# Mutating a minibinder against very short patch repair endonuclease

The target was the very short patch repair endonuclease of *Vannielia litorea*.

Target sequence: MDTRSPEQRRRIMQAVKSRNTRPEVLVRSLLHAQGYRFRLHRNDLPGKPDIVLPKYRKIILVHGCFWHAHGCAKGQPPKSRQDYWLPKLAANVRRDTAKTGQLEAMGWTVLVVWQCQTRDRAALAERLQQFVDES

Starting binder: QSEAERLKKRLEDLKDEFDDTMERYWDFLEELAKKGKLSNIEKAYSDFQEKQLDILAPKMQKVEKRLQ

Predicted starting complex, target first:
Amino acid sequence: MDTRSPEQRRRIMQAVKSRNTRPEVLVRSLLHAQGYRFRLHRNDLPGKPDIVLPKYRKIILVHGCFWHAHGCAKGQPPKSRQDYWLPKLAANVRRDTAKTGQLEAMGWTVLVVWQCQTRDRAALAERLQQFVDES
Amino acid sequence: QSEAERLKKRLEDLKDEFDDTMERYWDFLEELAKKGKLSNIEKAYSDFQEKQLDILAPKMQKVEKRLQ
């Protein structure tokens, strides 16, 4: 059931039309356009998550596909300098797993948004709204 | 502003530059997936982006060592 006003829908569509926006900025812009209140860069939480919605007890993590080793086309390790890259990226994956586990153990619900998932911005906007609105 | 804070800022700037270069490189890989190959000009530009990533990696490593 869509409970959003015509004004909210217009703001969401305007945010969806933004071009060349970094994934984390896009996610924040969509949440703001949807009328959600959130806080940034909470230093008191494991991993200093980018986006915290305290009212909903929810966290959104925005992961670059390369840096967090997603495994998609953008998430493949470089062919060169693998002695540098492979241990670095593996450590990032271990840290990501631990941070998400810690946040969930504290009672937070966590959504990971991957860089490659931000290309379809209308679908992203719907996914964010569904995540925040679910109990 | 402490040396550690300056080095962290330097590292963040290098990571941003790396991300920008990666985004341009992936744009060309998406074109390859659509049409099966890149033109000679597209290939040269893609190779240039890959070389820029190789230049950035040791710069980041140097800053990381200084932060340890």

All structures and effects on binding were computational predictions, not measurements.

## 1. K34A+D47K+P58D

Binder P58, on helix 2, rested against target R81, while binder K34 and D47 made no lasting target contact. Benchmarked against the starting design, the mutant ranked higher for predicted binding and became the parent, the design on which further mutations were made. D58 formed a salt bridge with R81, and binder D54 also settled against that arginine. Charge pairing may have helped, but no single mutation could be credited.

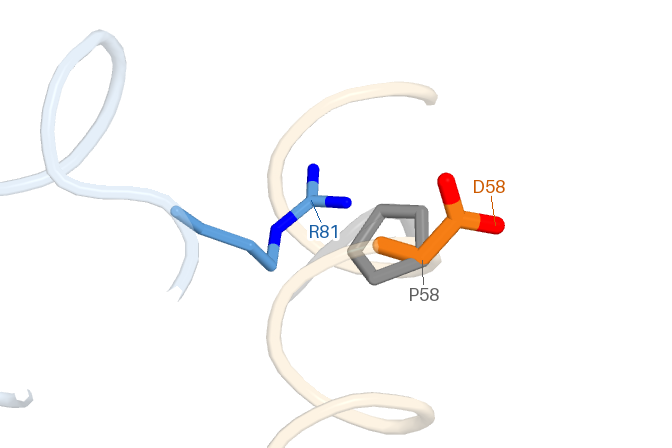
P58D beside target R81, with the old side chain gray, the new one orange and the target blue. These views use one predicted model apiece and draw its polar contacts as dashes; the text follows the consensus of the predictions, so the two can differ.

## 2. E64D

Near the end of helix 2, binder E64 lay against target Y84, hydrogen-bonded to it and formed a salt bridge with target K88. The prediction made E64D a large loss for binding, and it was dropped. The mutant could not be placed reliably on the target. In this parent, the shorter acid may have struggled to hold both partners.

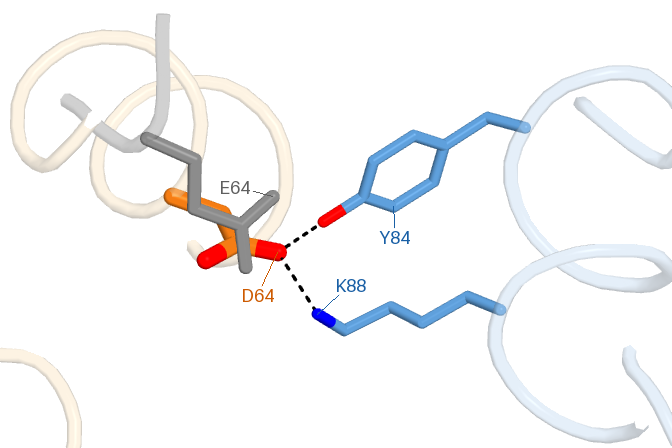
E64D with target Y84 and K88.

## 3. Q61F

Binder Q61, on helix 2, hydrogen-bonded to target R81 and leaned on target Y84. Grafting Q61F onto the parent loosened its predicted grip, so glutamine stayed. The ring touched both residues but could not supply the hydrogen bond. Despite new contacts elsewhere, helix 1 lost packing against target F66, W67 and W85, suggesting that the bulkier residue disturbed the wider fit.

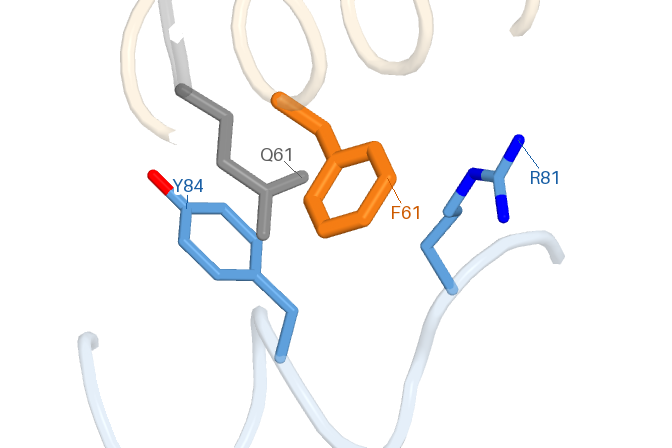
Q61F with target R81 and Y84.

## 4. D58S

Binder D58 held a salt bridge with target R81. With D58S, computed binding came out about equal to that of the parent, which was retained. Serine only grazed R81, so the bridge appeared dispensable and was probably not the main source of the first mutant's gain.

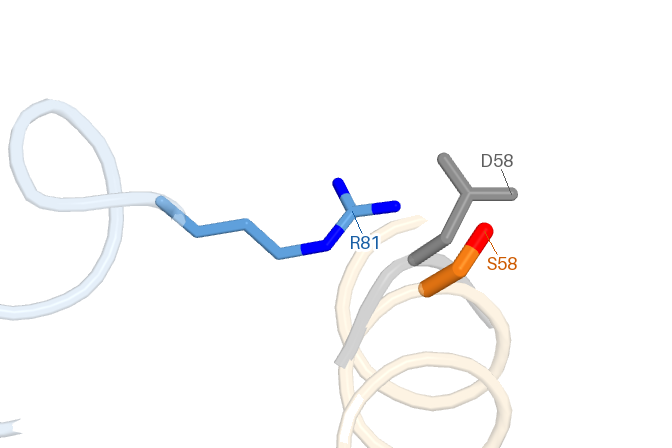
D58S beside target R81.

## 5. K15E

Binder K15, on helix 1, lay against target W67. Compared with the parent, K15E ranked higher for predicted binding and was carried forward. Glutamate kept the W67 contact and added a salt bridge with target K88, although binder D54 lost its packing against target R81. Reversing the charge plausibly replaced repulsion near K88 with attraction.

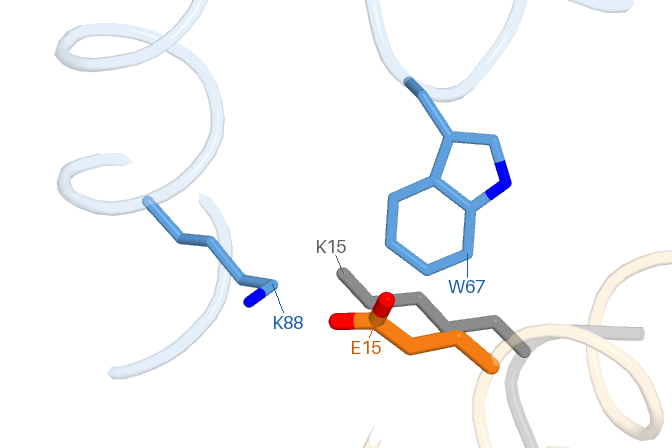
K15E with target W67 and K88.

## 6. E15W+W26D+E64S

Binder E15 and E64 both paired with target K88 and touched target W67 and Y84, respectively; binder W26, on helix 1, covered target K74. The combination was a large predicted loss for binding and was discarded. No dependable binding arrangement emerged. Removing both acids near K88 was a plausible cause, though the three effects could not be separated.

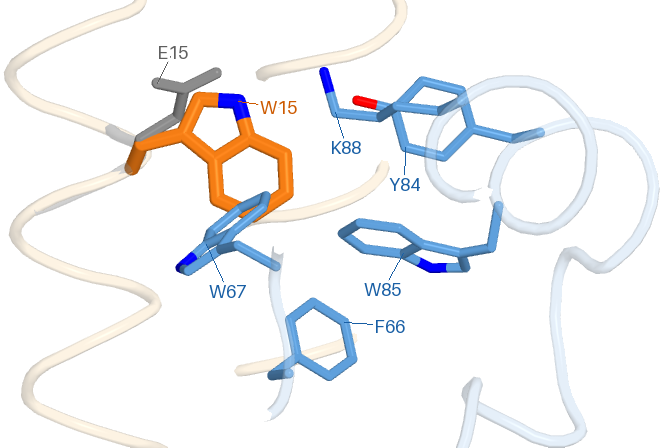
E15W overlaid on the parent's pose, with target F66, W67, Y84, W85 and K88.

## 7. E31L

Binder E31, on helix 1, had no consistent contact with the target. Adding E31L left the parent's modelled grip essentially unchanged, and it was not kept. Leucine found no partner either, probably because this position lay outside the interface.

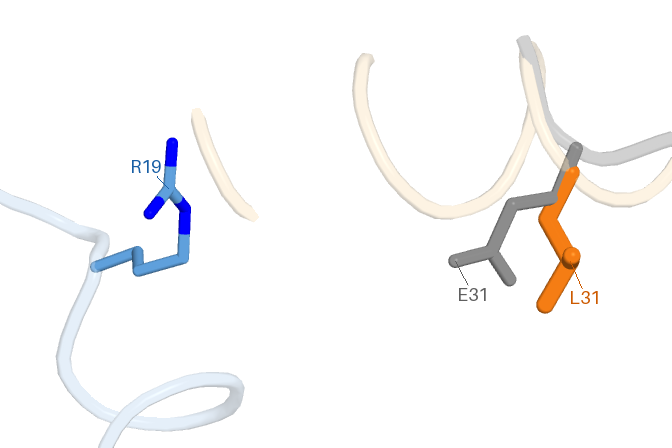
E31L with target R19.

## 8. W26Y+D54W+D58R

Binder W26 rested on target K74, while binder D54 and D58, on helix 2, both formed salt bridges with target R81. With these mutations, predicted binding came out far weaker, and the parent stood. The binder's placement was uncertain. Exchanging two acids for a bulky ring and a positive charge may have made R81 hard to accommodate, though W26Y could also have contributed.

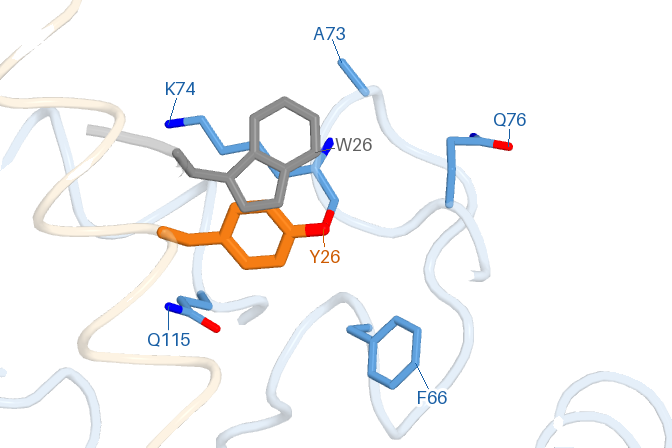
W26Y with target F66, A73, K74, Q76 and Q115.

## 9. E23L+E30D+M60I

On binder helix 1, E23 paired with target K74 and hydrogen-bonded to target Q115, and E30 paired with target R119. Binder M60, on helix 2, touched target W67 and W85. Against the parent, the mutant ranked far lower for predicted binding and was set aside.

L23 lay against target R22 and P23 instead, D30 bridged both K74 and R119, and I60 merely brushed target Y84. Losing the polar bonds of E23, the flexible reach of methionine, or both could have explained the drop.

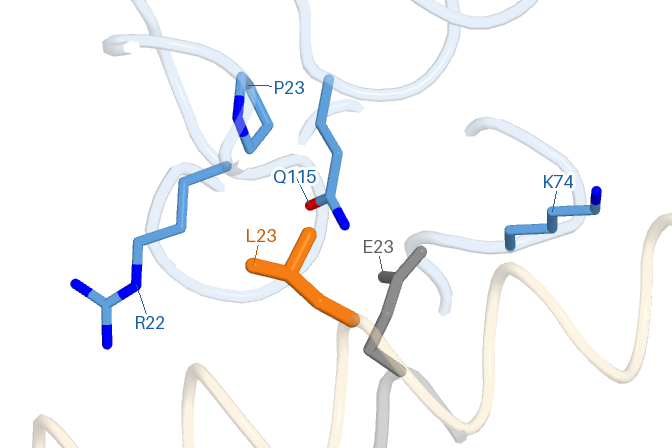
E23L with target R22, P23, K74 and Q115.

## 10. E64V

Binder E64 engaged target Y84 and K88. By prediction, E64V was a heavy loss for binding, and it was rejected. Valine made only glancing contact with Y84. A short nonpolar side chain could offer neither the hydrogen bond nor the salt bridge, which likely accounted for the result.

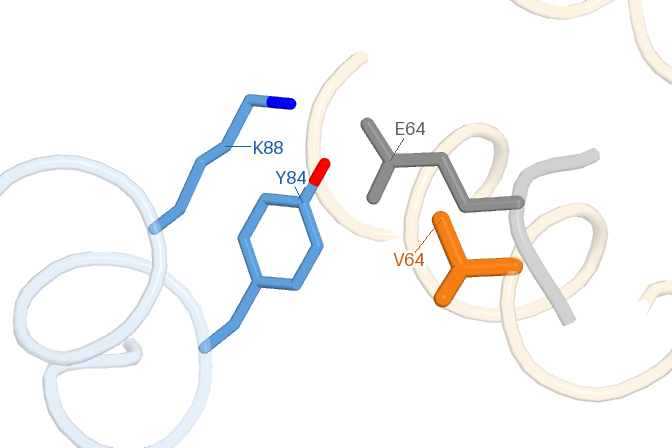
E64V with target Y84 and K88.

## 11. E15V+M60I+Q61N

Binder E15 contacted target W67 and K88, binder M60 touched target W67 and W85, and binder Q61 met target R81 and Y84. Grafting all three mutations onto the parent greatly loosened its predicted grip, so none was kept. There was no trustworthy pose from which to read contacts. Each replacement had less reach, which may have left this largely aromatic patch poorly covered.

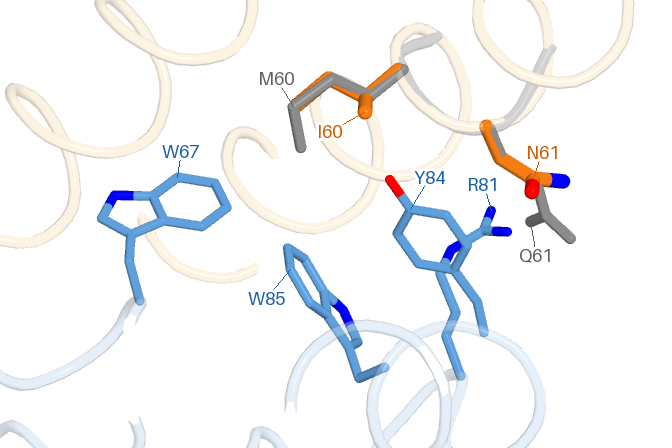
M60I+Q61N overlaid on the parent's pose, with target W67, R81, Y84 and W85.

## 12. E64D

Binder E64 still held target Y84 and K88, now in a parent carrying K15E. With E64D, computed binding came out stronger, and this mutant became the parent. Aspartate preserved the hydrogen bond, packing and salt bridge, while binder M60 gained contact with Y84.

Only K15E distinguished this sequence from mutant 2, so the effect of E64D depended on position 15. A second acid beside K88 perhaps steadied the region enough for the shorter side chain to fit.

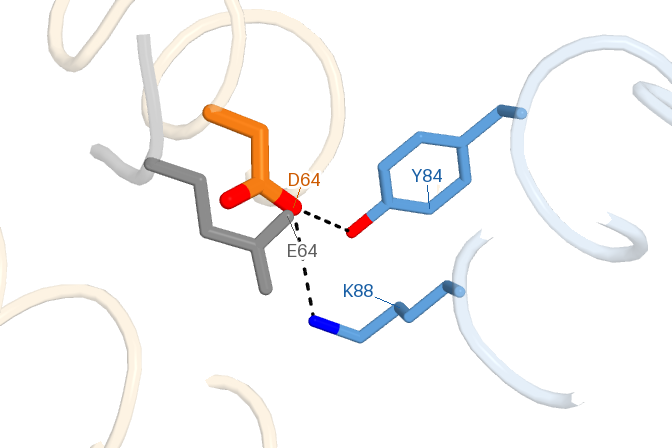
E64D beside target Y84 and K88.

## 13. F18M+D19Y+D54Y

On helix 1, binder F18 nestled among target F66, W67 and W85, and binder D19 touched and hydrogen-bonded to W67. Binder D54 paired with target R81. The trio amounted to a large predicted loss for binding and was dropped. No reliable complex was modelled. Lost aromatic packing or crowding by the tyrosines might have been responsible.

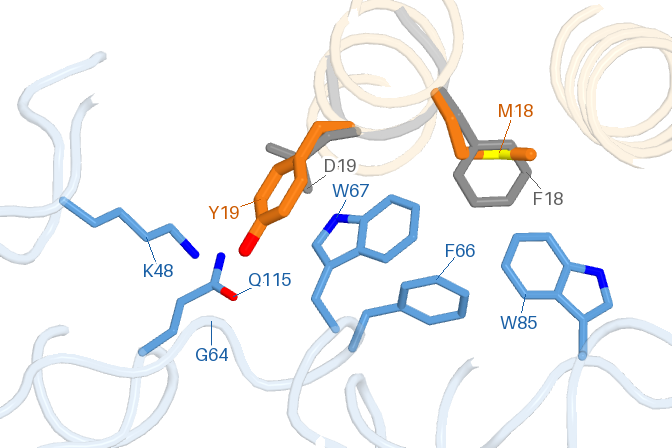
F18M+D19Y overlaid on the parent's pose, with target residues including F66, W67 and W85.

## 14. D19S

Binder D19 both hydrogen-bonded to target W67 and lay against it. Introducing D19S left the predicted grip about the same, so the parent remained. Serine kept the hydrogen bond without the packing, and binder M60 lost contact with target Y84. A small polar residue apparently sufficed in this parent.

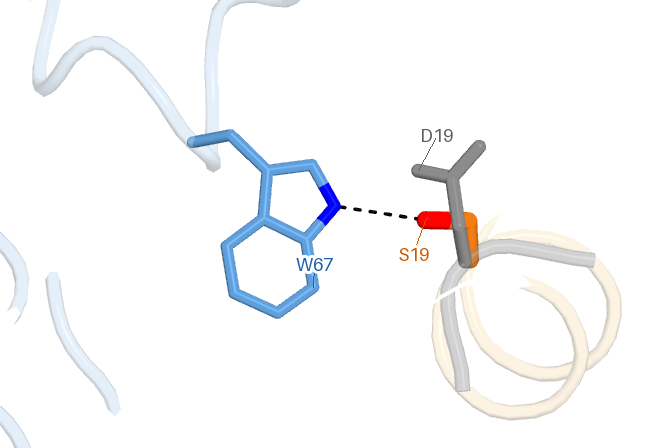
D19S beside target W67.

## 15. E15L

Binder E15 leaned on target W67 and paired with target K88. With E15L, predicted binding came out far weaker, and glutamate was retained. The mutant had no well-defined position on the target. Losing the salt bridge seemed an incomplete explanation, since the original lysine had lacked it too; leucine's branched, nonpolar shape may also have fitted poorly.

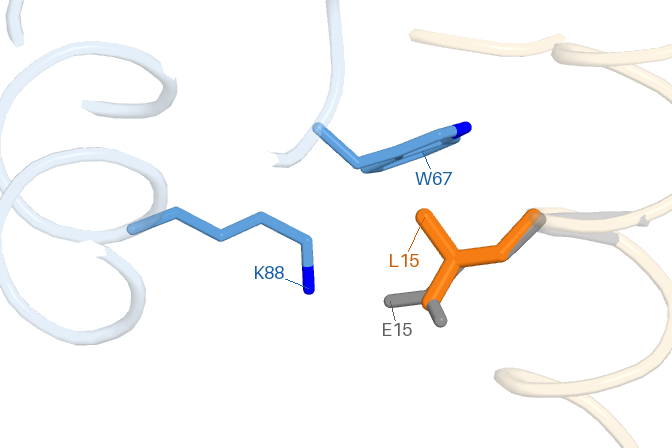
E15L overlaid on the parent's pose, with target W67 and K88.

## 16. D58E

Binder D58 touched target R81 and formed a salt bridge with it. With D58E, modelled binding was about equal to the parent's, and the mutation was not adopted. Glutamate made the same contacts. Together with D58S, this suggested a position tolerant of different polar side chains.

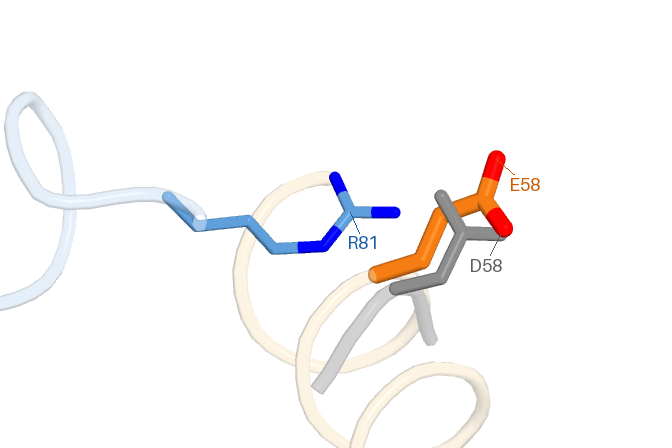
D58E beside target R81.

## 17. D64F

Binder D64 touched and hydrogen-bonded to target Y84 and paired with target K88. Benchmarked against the parent, D64F ranked far lower for predicted binding and was discarded. Phenylalanine kept only the packing against Y84. Binder D27 gained a salt bridge with target R119, while binder D58 lost packing against target R81. As with valine, nonpolar contact seemed a poor substitute for the acid's bonds.

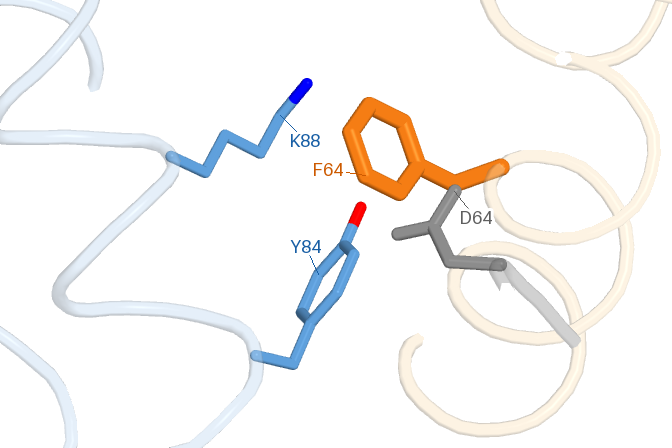
D64F with target Y84 and K88.

## 18. L53R

Binder L53, on helix 2, made no persistent target contact. L53R was a predicted gain for binding and joined the parent. Arginine lay against target F66, P78 and W85 and hydrogen-bonded to the backbone of target Q76. Its long stem and polar tip probably reached a site that leucine could not.

The pose also shifted: binder E23 and D27 gained salt bridges with target R119, and binder D16 met target R22. In exchange, binder E15 lost its bridge to target K88, and binder F18 and M22 left target W85 and F66, respectively.

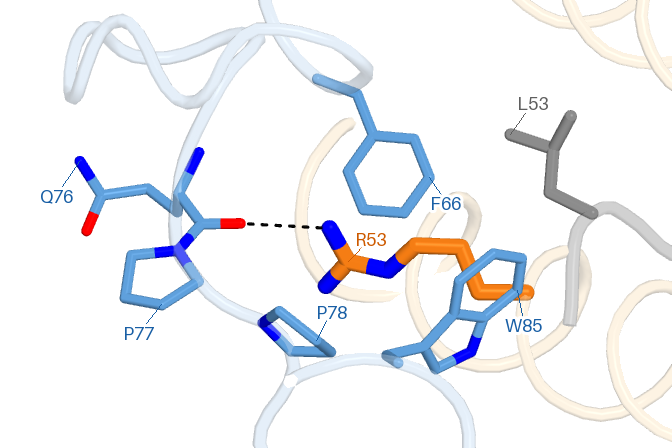
L53R with target F66, Q76, P77, P78 and W85, with the old binder overlaid on the new pose.

## 19. D19S

In the parent carrying L53R, binder D19 still touched and hydrogen-bonded to target W67. Grafting D19S onto this parent loosened its predicted grip, so aspartate stayed. Serine again kept only the hydrogen bond. The shifted pose may have relied more on aspartate's packing, but the contacts did not explain the difference from mutant 14.

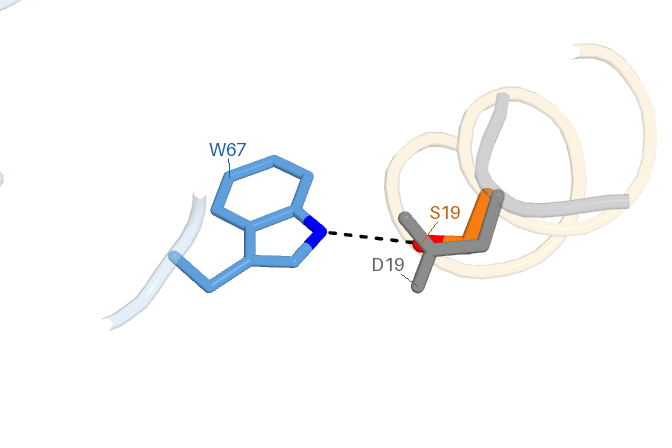
D19S with target W67.

## The resulting design

The best design was mutant 18, which carried K15E+K34A+D47K+L53R+P58D+E64D. It ranked far above the start for predicted binding, and its interface was modelled with confidence.

Final binder: QSEAERLKKRLEDLEDEFDDTMERYWDFLEELAAKGKLSNIEKAYSKFQEKQRDILADKMQKVDKRLQ

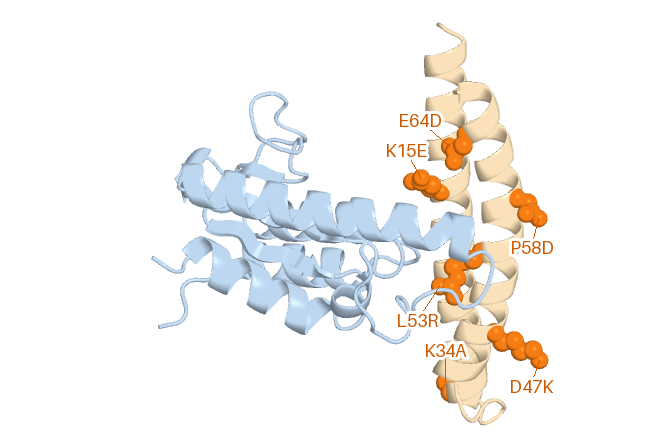
The final complex, with the target pale blue, the binder pale orange and side chains that differ from the start as orange spheres.

## What the target wanted from a binder

The predictions favored a binder that covered target F66, W67, Y84 and W85 and met the surrounding basic residues with acids. Binder F18, L56, A57 and M60 supplied nonpolar packing, and R53 combined packing with a backbone hydrogen bond. Binder D20 paired with target R22, while binder E23, W26, D27 and E30 engaged the patch around target K74 and R119. Of these positions, only 53 was tested alone.

Single mutations favored glutamate at binder position 15, aspartate at 19 once R53 was present, and glutamine over phenylalanine at 61. Position 64 called for an acid, with aspartate preferred only alongside E15. Positions 31 and 58 tolerated the single substitutions tried. The predictions argued against nonpolar replacements at 15, 61 and 64, even beside aromatic target residues, and against assuming that a mutation would behave the same way in a different parent.